# Minibinder mutations against a Chloroflexota luciferase domain-containing protein

The target was a luciferase domain-containing protein from Chloroflexota.

Target sequence: MIREIVQRIVNTISAWEGITANPHRFGGVEFKLGSIEIGHIHSNGMVDIPFTRKLRETLVANGDAQPHHLLHDSGWITVFARTDAEADHALRLYRLSYLHKKYRKSADRDETFALETQALGFKGIQLYE

Starting binder: DELERELIALYRQFRRFVAQGKTAEARETYEKFKAKLLEIERQLELSTSEEDEKRLSEAFYMAYDMIIMMLALLAAQ

The two are predicted to dock like this:
Amino acid sequence: MIREIVQRIVNTISAWEGITANPHRFGGVEFKLGSIEIGHIHSNGMVDIPFTRKLRETLVANGDAQPHHLLHDSGWITVFARTDAEADHALRLYRLSYLHKKYRKSADRDETFALETQALGFKGIQLYE
Amino acid sequence: DELERELIALYRQFRRFVAQGKTAEARETYEKFKAKLLEIERQLELSTSEEDEKRLSEAFYMAYDMIIMMLALLAAQ
């Protein structure tokens, strides 16, 4: 059931270090690292995640995501999490967003972020650019 | 704060054009509004301070909600 899939995503992301989960406008849930959002999910399983435009272009070109459902020109992407397999894919995208934002805030390069990013299995993603 | 005022002014201008039945002018104002939202997004990508991130994020989400309303009003034209 989509409700259970959405709850699994919320429970998983809420456990990540530094993440707060808050009500999102129109009945969804948004996830923040400090004051910056790593993504949000709607009650119908629609997942919206912000990336840089460069990362978004790579993800879309590889078939890993679609442009945001309304802001097609932005760095935001949209996927749907209506099955367990779709939820697992969405969680990898959320993790990429989370790691990218943690990396941006680090003054020093951390090989842990690179290894975690590589383990996610996305092609052509470079967080160090 | 200043970004929020600029966005609110554009939104009010859009609403005035819709009320007057000036659909082309409303669409032009929407495009200006969207361009500003996309610039806020770009500034968020470049932001290095938590204060700027908070300010830009608040402006972005306000603009996002207004975009949804503007699109609904244009579809009703």

All structures and outcomes here were predicted by computer, and none was measured in an experiment.

## 1. T48->E

For the T48->E mutant, predicted affinity held about steady. The binder had no reliable placement on the target with either residue at this loop position, and the starting design remained the parent.

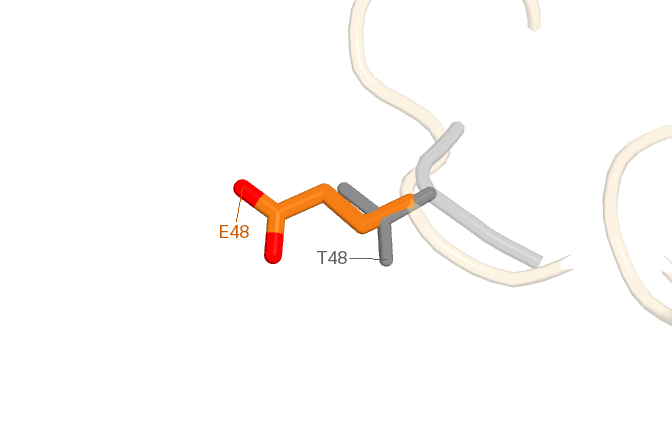
T48->E, with no target residue near enough to draw; close-ups show old side chains in gray, new ones in orange and target residues in blue. The close-ups each come from a single predicted structure, whose polar contacts are dashed; the text follows the consensus of the predictions, so the two can differ.

## 2. E41->L

With E41->L in helix 2, predicted binding deteriorated relative to the parent. Neither design docked convincingly, so contacts could not explain the loss.

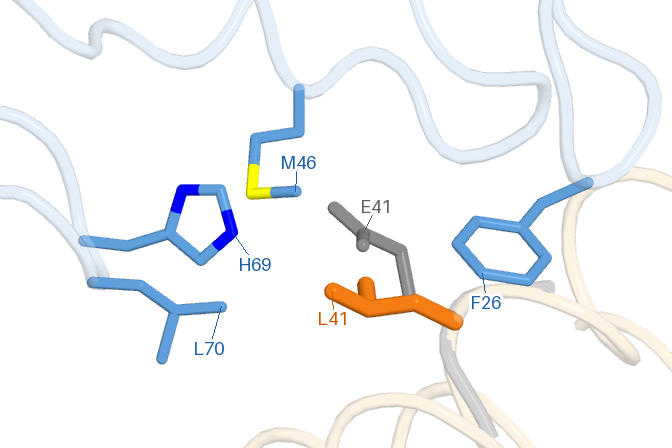
E41->L near target F26, M46, H69 and L70, with the old binder laid onto the new pose.

## 3. L71->H

L71->H in helix 3 was predicted to bind far more tightly and became the parent. A credible binding arrangement emerged, with the histidine resting against target L70. That contact alone hardly explained so large a gain.

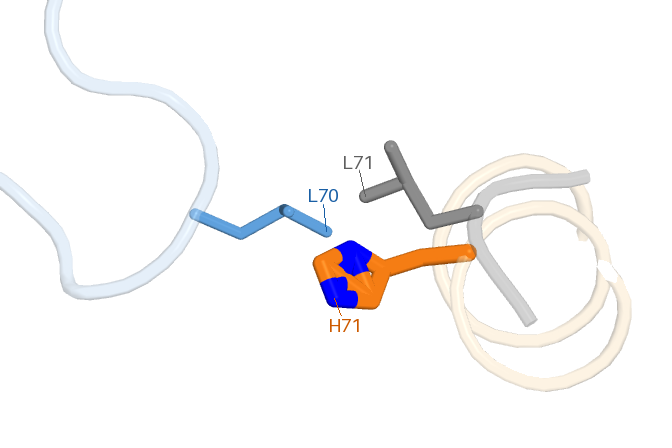
Binder L71->H beside target L70.

## 4. K34->I, R42->W, S47->Q

For the K34->I, R42->W, S47->Q mutant, predicted affinity declined. In helix 2, K34 had packed against target L71 and R42 against target R53, while the backbone of loop residue S47 had hydrogen-bonded to target R104. Each replacement only grazed the old partner, so any could have contributed. The parent was kept.

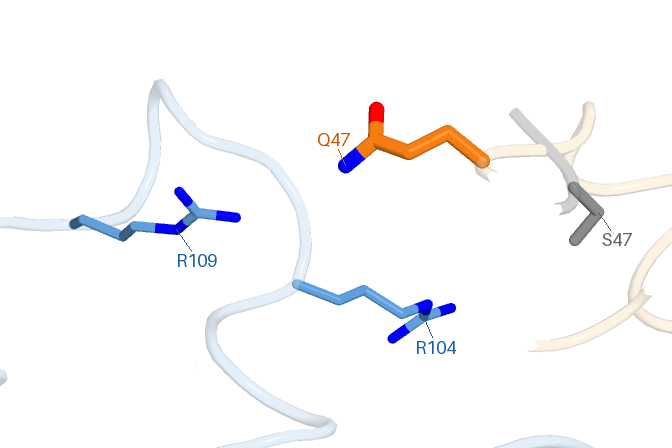
S47->Q with target R104 and R109.

## 5. F14->V, R42->E, I67->V

With F14->V, R42->E and I67->V, modelled binding improved, and all three were carried forward. R42->E removed a positive charge beside target R53, plausibly easing repulsion, although the glutamate made little contact. Position 67 in helix 3 still packed against target L71, and position 14 in helix 1 had no lasting contact either way. Elsewhere, binder L38 gained packing with target R53, and binder D65 with target R25 and F26. No single mutation could be credited.

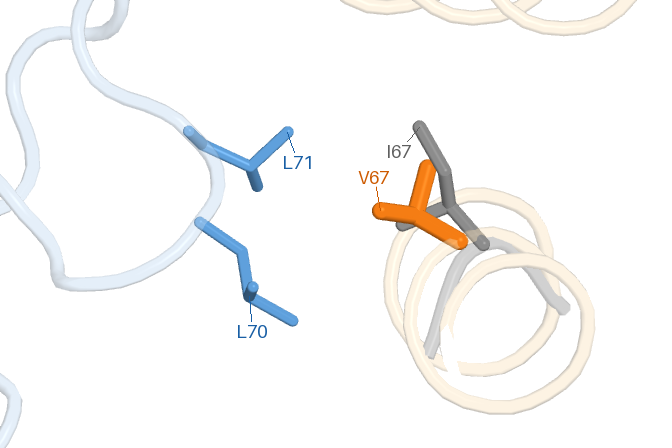
I67->V with target L70 and L71.

## 6. M69->E

M69->E in helix 3 was predicted to bind more loosely than the parent. Methionine had lain against target F26, whereas glutamate found no stable partner, and binder D65 and I68 also lost their packing there. A charged group probably suited that aromatic surface less well.

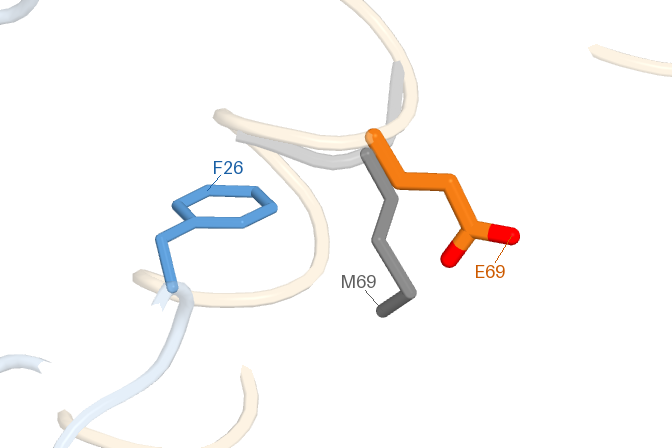
M69->E beside target F26.

## 7. L38->E, E41->D, E42->V

For the helix 2 mutant L38->E, E41->D, E42->V, computed affinity declined sharply. E38 hydrogen-bonded to the backbone of target D73 but brought like charges together. The shorter D41 hydrogen-bonded to target G75 and W76 but lacked the old salt bridge to target R53, against which binder V42 now packed. Both electrostatic changes were plausible costs, though they were not separated here.

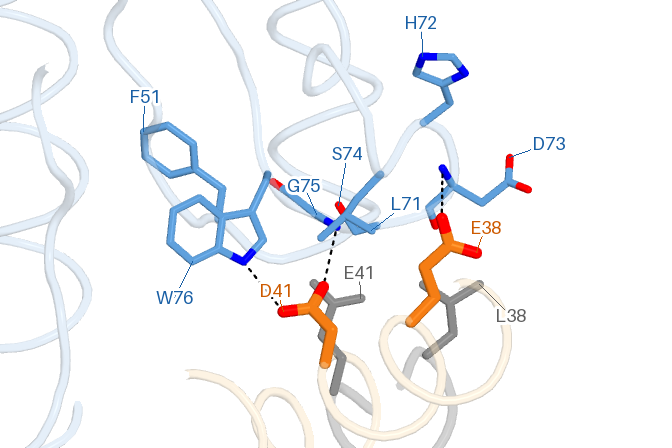
L38->E and E41->D with target residues including D73, S74, G75 and W76.

## 8. L38->I

With L38->I alone, predicted binding deteriorated greatly. Leucine had packed against target R53, D73 and S74, with its backbone hydrogen-bonded to R53. Isoleucine lost that bond and the D73 packing. Since both residues are hydrophobic and similar in size, the position of the branch probably mattered.

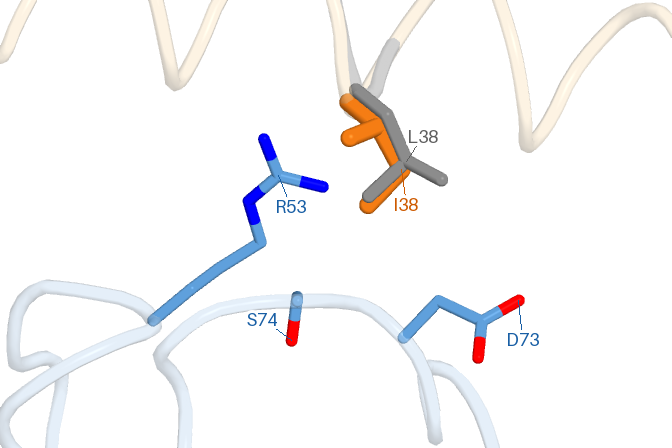
L38->I with target R53, D73 and S74.

## 9. L38->R

L38->R was predicted to bind far more loosely. Arginine formed a salt bridge with target D73 but gave up leucine's contacts with target R53 and S74, and binder E41 lost its bridge to R53. The site apparently favored leucine's fit over a new charge pair.

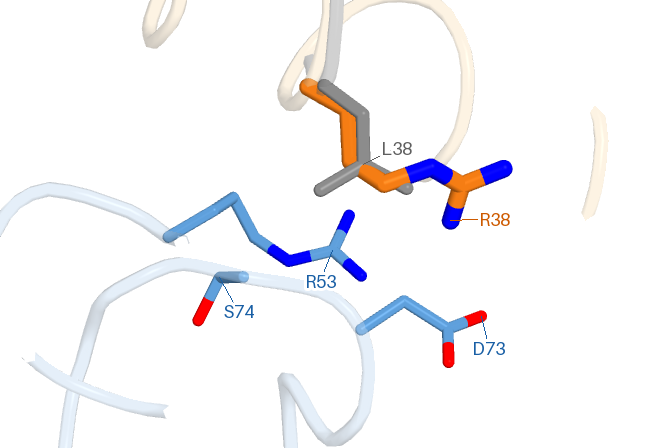
L38->R among target R53, D73 and S74.

## 10. E53->Q

For E53->Q in helix 3, modelled affinity fell steeply. Glutamine preserved packing against target I36 and added some against target R104, but the salt bridge to target K105 disappeared. Because the side chain's shape changed little, the missing charge was the likely cause.

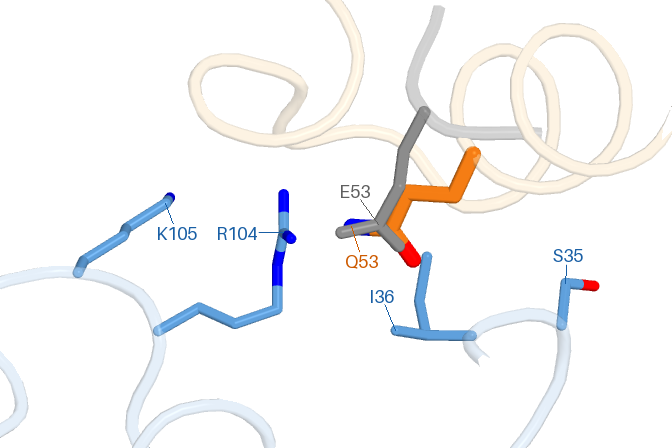
E53->Q with target S35, I36, R104 and K105.

## 11. D65->E

With D65->E in helix 3, predicted binding fell far below the parent's. The salt bridge to target R25 survived, but both this residue and binder M69 stopped packing against target F26. The extra methylene may have spoiled the close fit there.

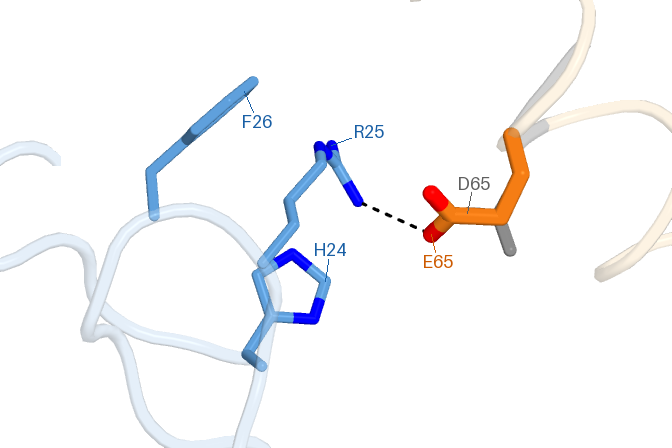
D65->E with target H24, R25 and F26.

## 12. E45->D, Y61->W, M69->L

The E45->D, Y61->W, M69->L mutant was expected to bind much more weakly. Shortening E45 in helix 2 removed its backbone hydrogen bond to target R104 and most of its contact with target T52. In helix 3, W61 reached target H24 but lost tyrosine's hydrogen bond to the backbone of target E37, and L69 came away from target F26. Binder L38 and E41 also lost interactions with target R53. The blame could not be apportioned.

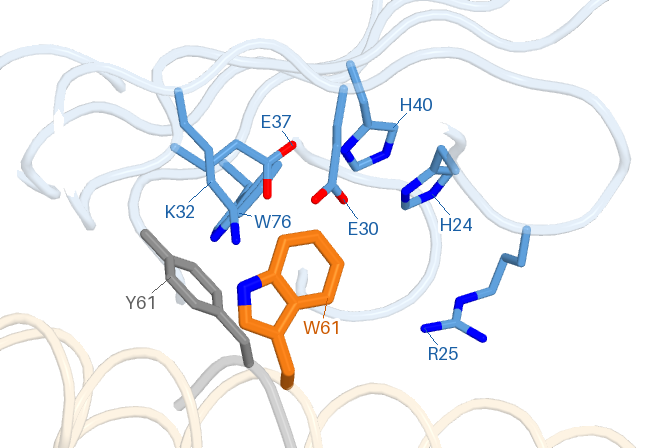
Y61->W with target residues including H24, K32, E37 and W76.

## 13. E45->L

For E45->L, predicted affinity dropped sharply, although packing against target T52 and the backbone hydrogen bond to target R104 both persisted. Those contacts did not explain the result. Packing was lost elsewhere, at target R53 and F26, and glutamate's charge may have suited this basic neighborhood.

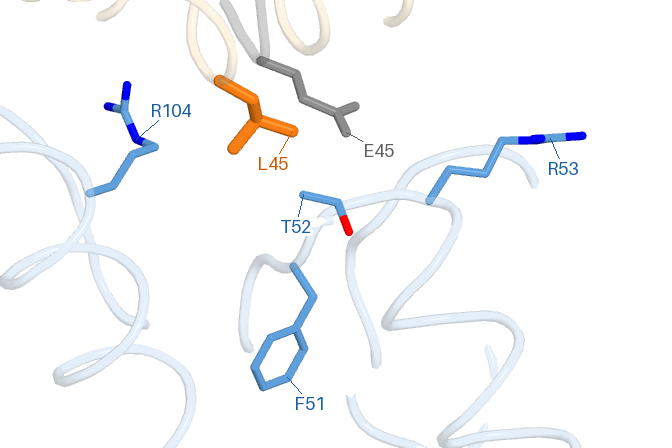
E45->L with target F51, T52, R53 and R104.

## 14. L44->E

With L44->E in helix 2, computed binding deteriorated severely. Leucine had only brushed target I36 and R104, and glutamate held no contact, yet the binder shifted. New salt bridges formed to target D73 and R53, while binder K34 and L37 lost their packing against target L71. L44 may have helped position the helices.

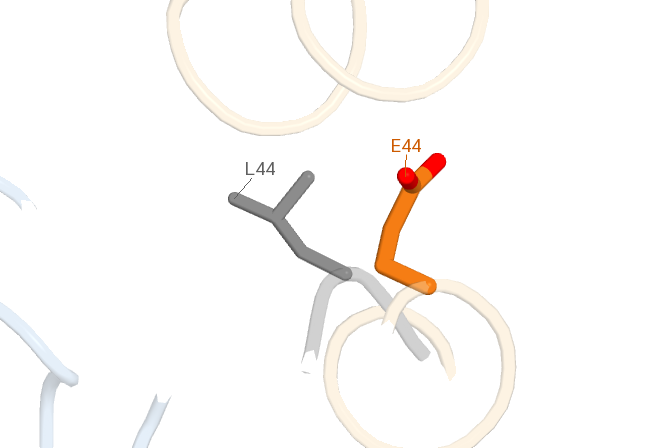
L44->E, with the old binder laid onto the new pose and no target residue near enough to draw.

## 15. L37->I

L37->I in helix 2 was predicted to bind far less tightly, and the parent remained mutant 5. Both side chains packed against target L71, so the local contact offered no explanation. Binder L38 lost packing with target R53, and binder D65 with target F26, suggesting that the altered branching was felt across the interface.

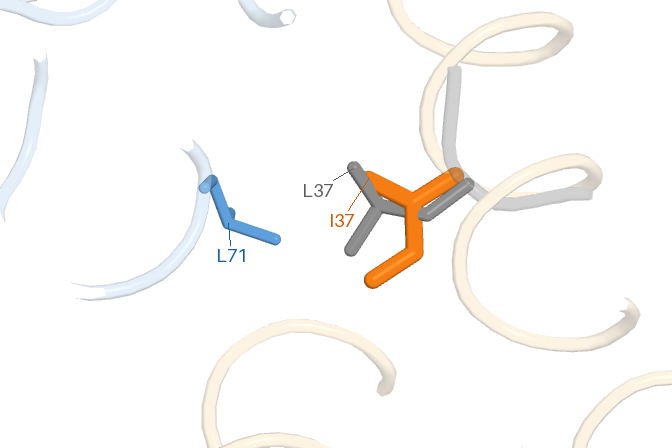
L37->I beside target L71.

## 16. S57->A

For S57->A in helix 3, predicted affinity improved, giving a new parent. Both residues only skimmed target S35 and I36, but binder K54 gained packing against S35. Alanine's stronger preference for helices may have steadied this segment.

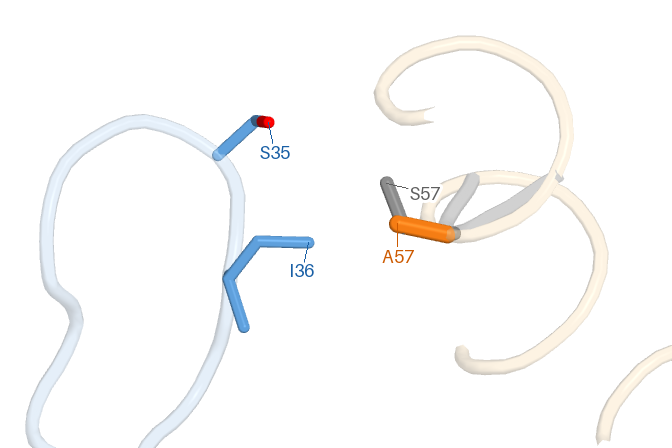
S57->A with target S35 and I36.

## 17. I40->L, Q43->V, I68->E

With I40->L, Q43->V and I68->E, modelled binding improved over the parent, and all three were kept. Positions 40 and 43 in helix 2 made no persistent target contact before or after. In helix 3, I68 had packed against target F26 and L70. E68 instead hydrogen-bonded to target H24 and formed a salt bridge with target R25, despite lying near the acidic target D48. These polar contacts plausibly helped, but I68->E was not tested alone.

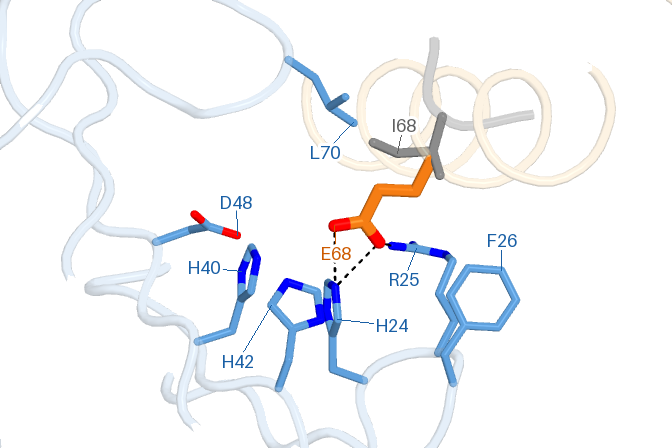
I68->E with target residues including H24, R25, F26, D48 and L70.

## 18. E50->A, E53->Y, Y61->F

The helix 3 mutant E50->A, E53->Y, Y61->F was predicted to bind far more loosely and was discarded. It could no longer be placed reliably on the target. E50 had lightly touched target K105, E53 had formed salt bridges with target R104 and K105, and Y61 had hydrogen-bonded to the backbone of target E37. Removing those charges and the tyrosine hydroxyl probably cost important anchors, though their individual shares were unknown.

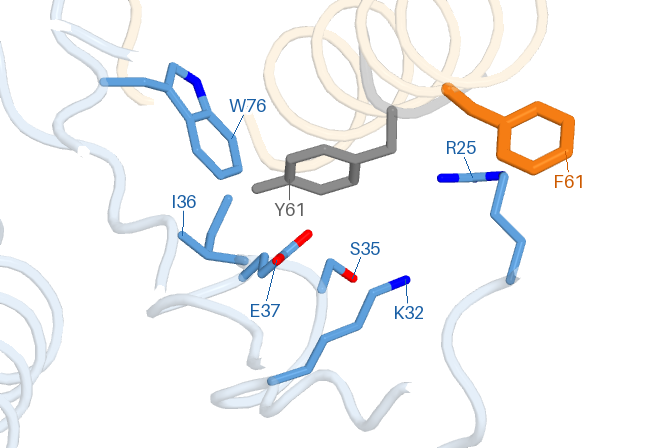
Y61->F laid onto the earlier design's pose, with target residues including K32, I36 and E37.

## The final design and what the predictions favored

Mutant 17 was the best overall, with a confidently modelled interface and far better predicted binding than the start. It carried F14->V, I40->L, R42->E, Q43->V, S57->A, I67->V, I68->E and L71->H.

Final binder: DELERELIALYRQVRRFVAQGKTAEARETYEKFKAKLLELEEVLELSTSEEDEKRLAEAFYMAYDMVEMMHALLAAQ

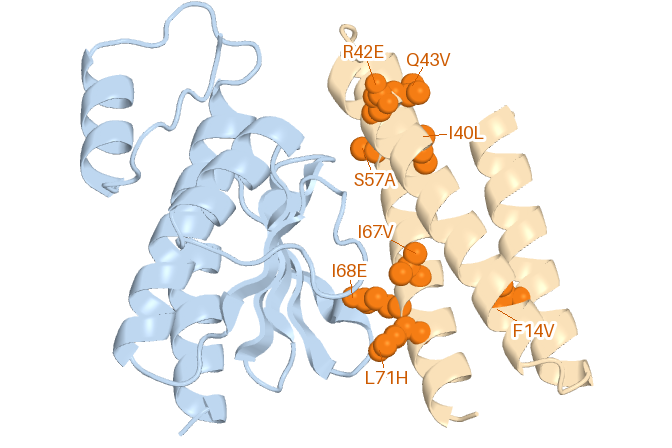
The final complex, with the target in pale blue, the binder in pale orange and side chains that differ from the start as orange spheres.

Helices 2 and 3 carried the interface. The predictions favored acidic binder residues facing the target's basic ones: E41 at target R53, E53 at target R104 and K105, and D65 and E68 at target R25. Length mattered too, since aspartate was strongly preferred to glutamate at binder position 65. Glutamate fared best at position 45, and alanine beat serine at 57.

Close packing supplied the rest. Binder L37, V67 and H71 covered the target's L70 and L71 patch, binder L38 fitted against target D73 and S74, and binder M69 and A72 met target R25 and F26. Among the binder's aromatics, Y61 hydrogen-bonded to the backbone of target E37. F60 and Y64, which were never varied, lay against target W76, with Y64 also hydrogen-bonding to target H40 and H68.

The predictions argued against replacing the binder's leucines at 37 and 38, even with isoleucine, against neutralizing E45 or E53, and against placing an acid at 44 or 69.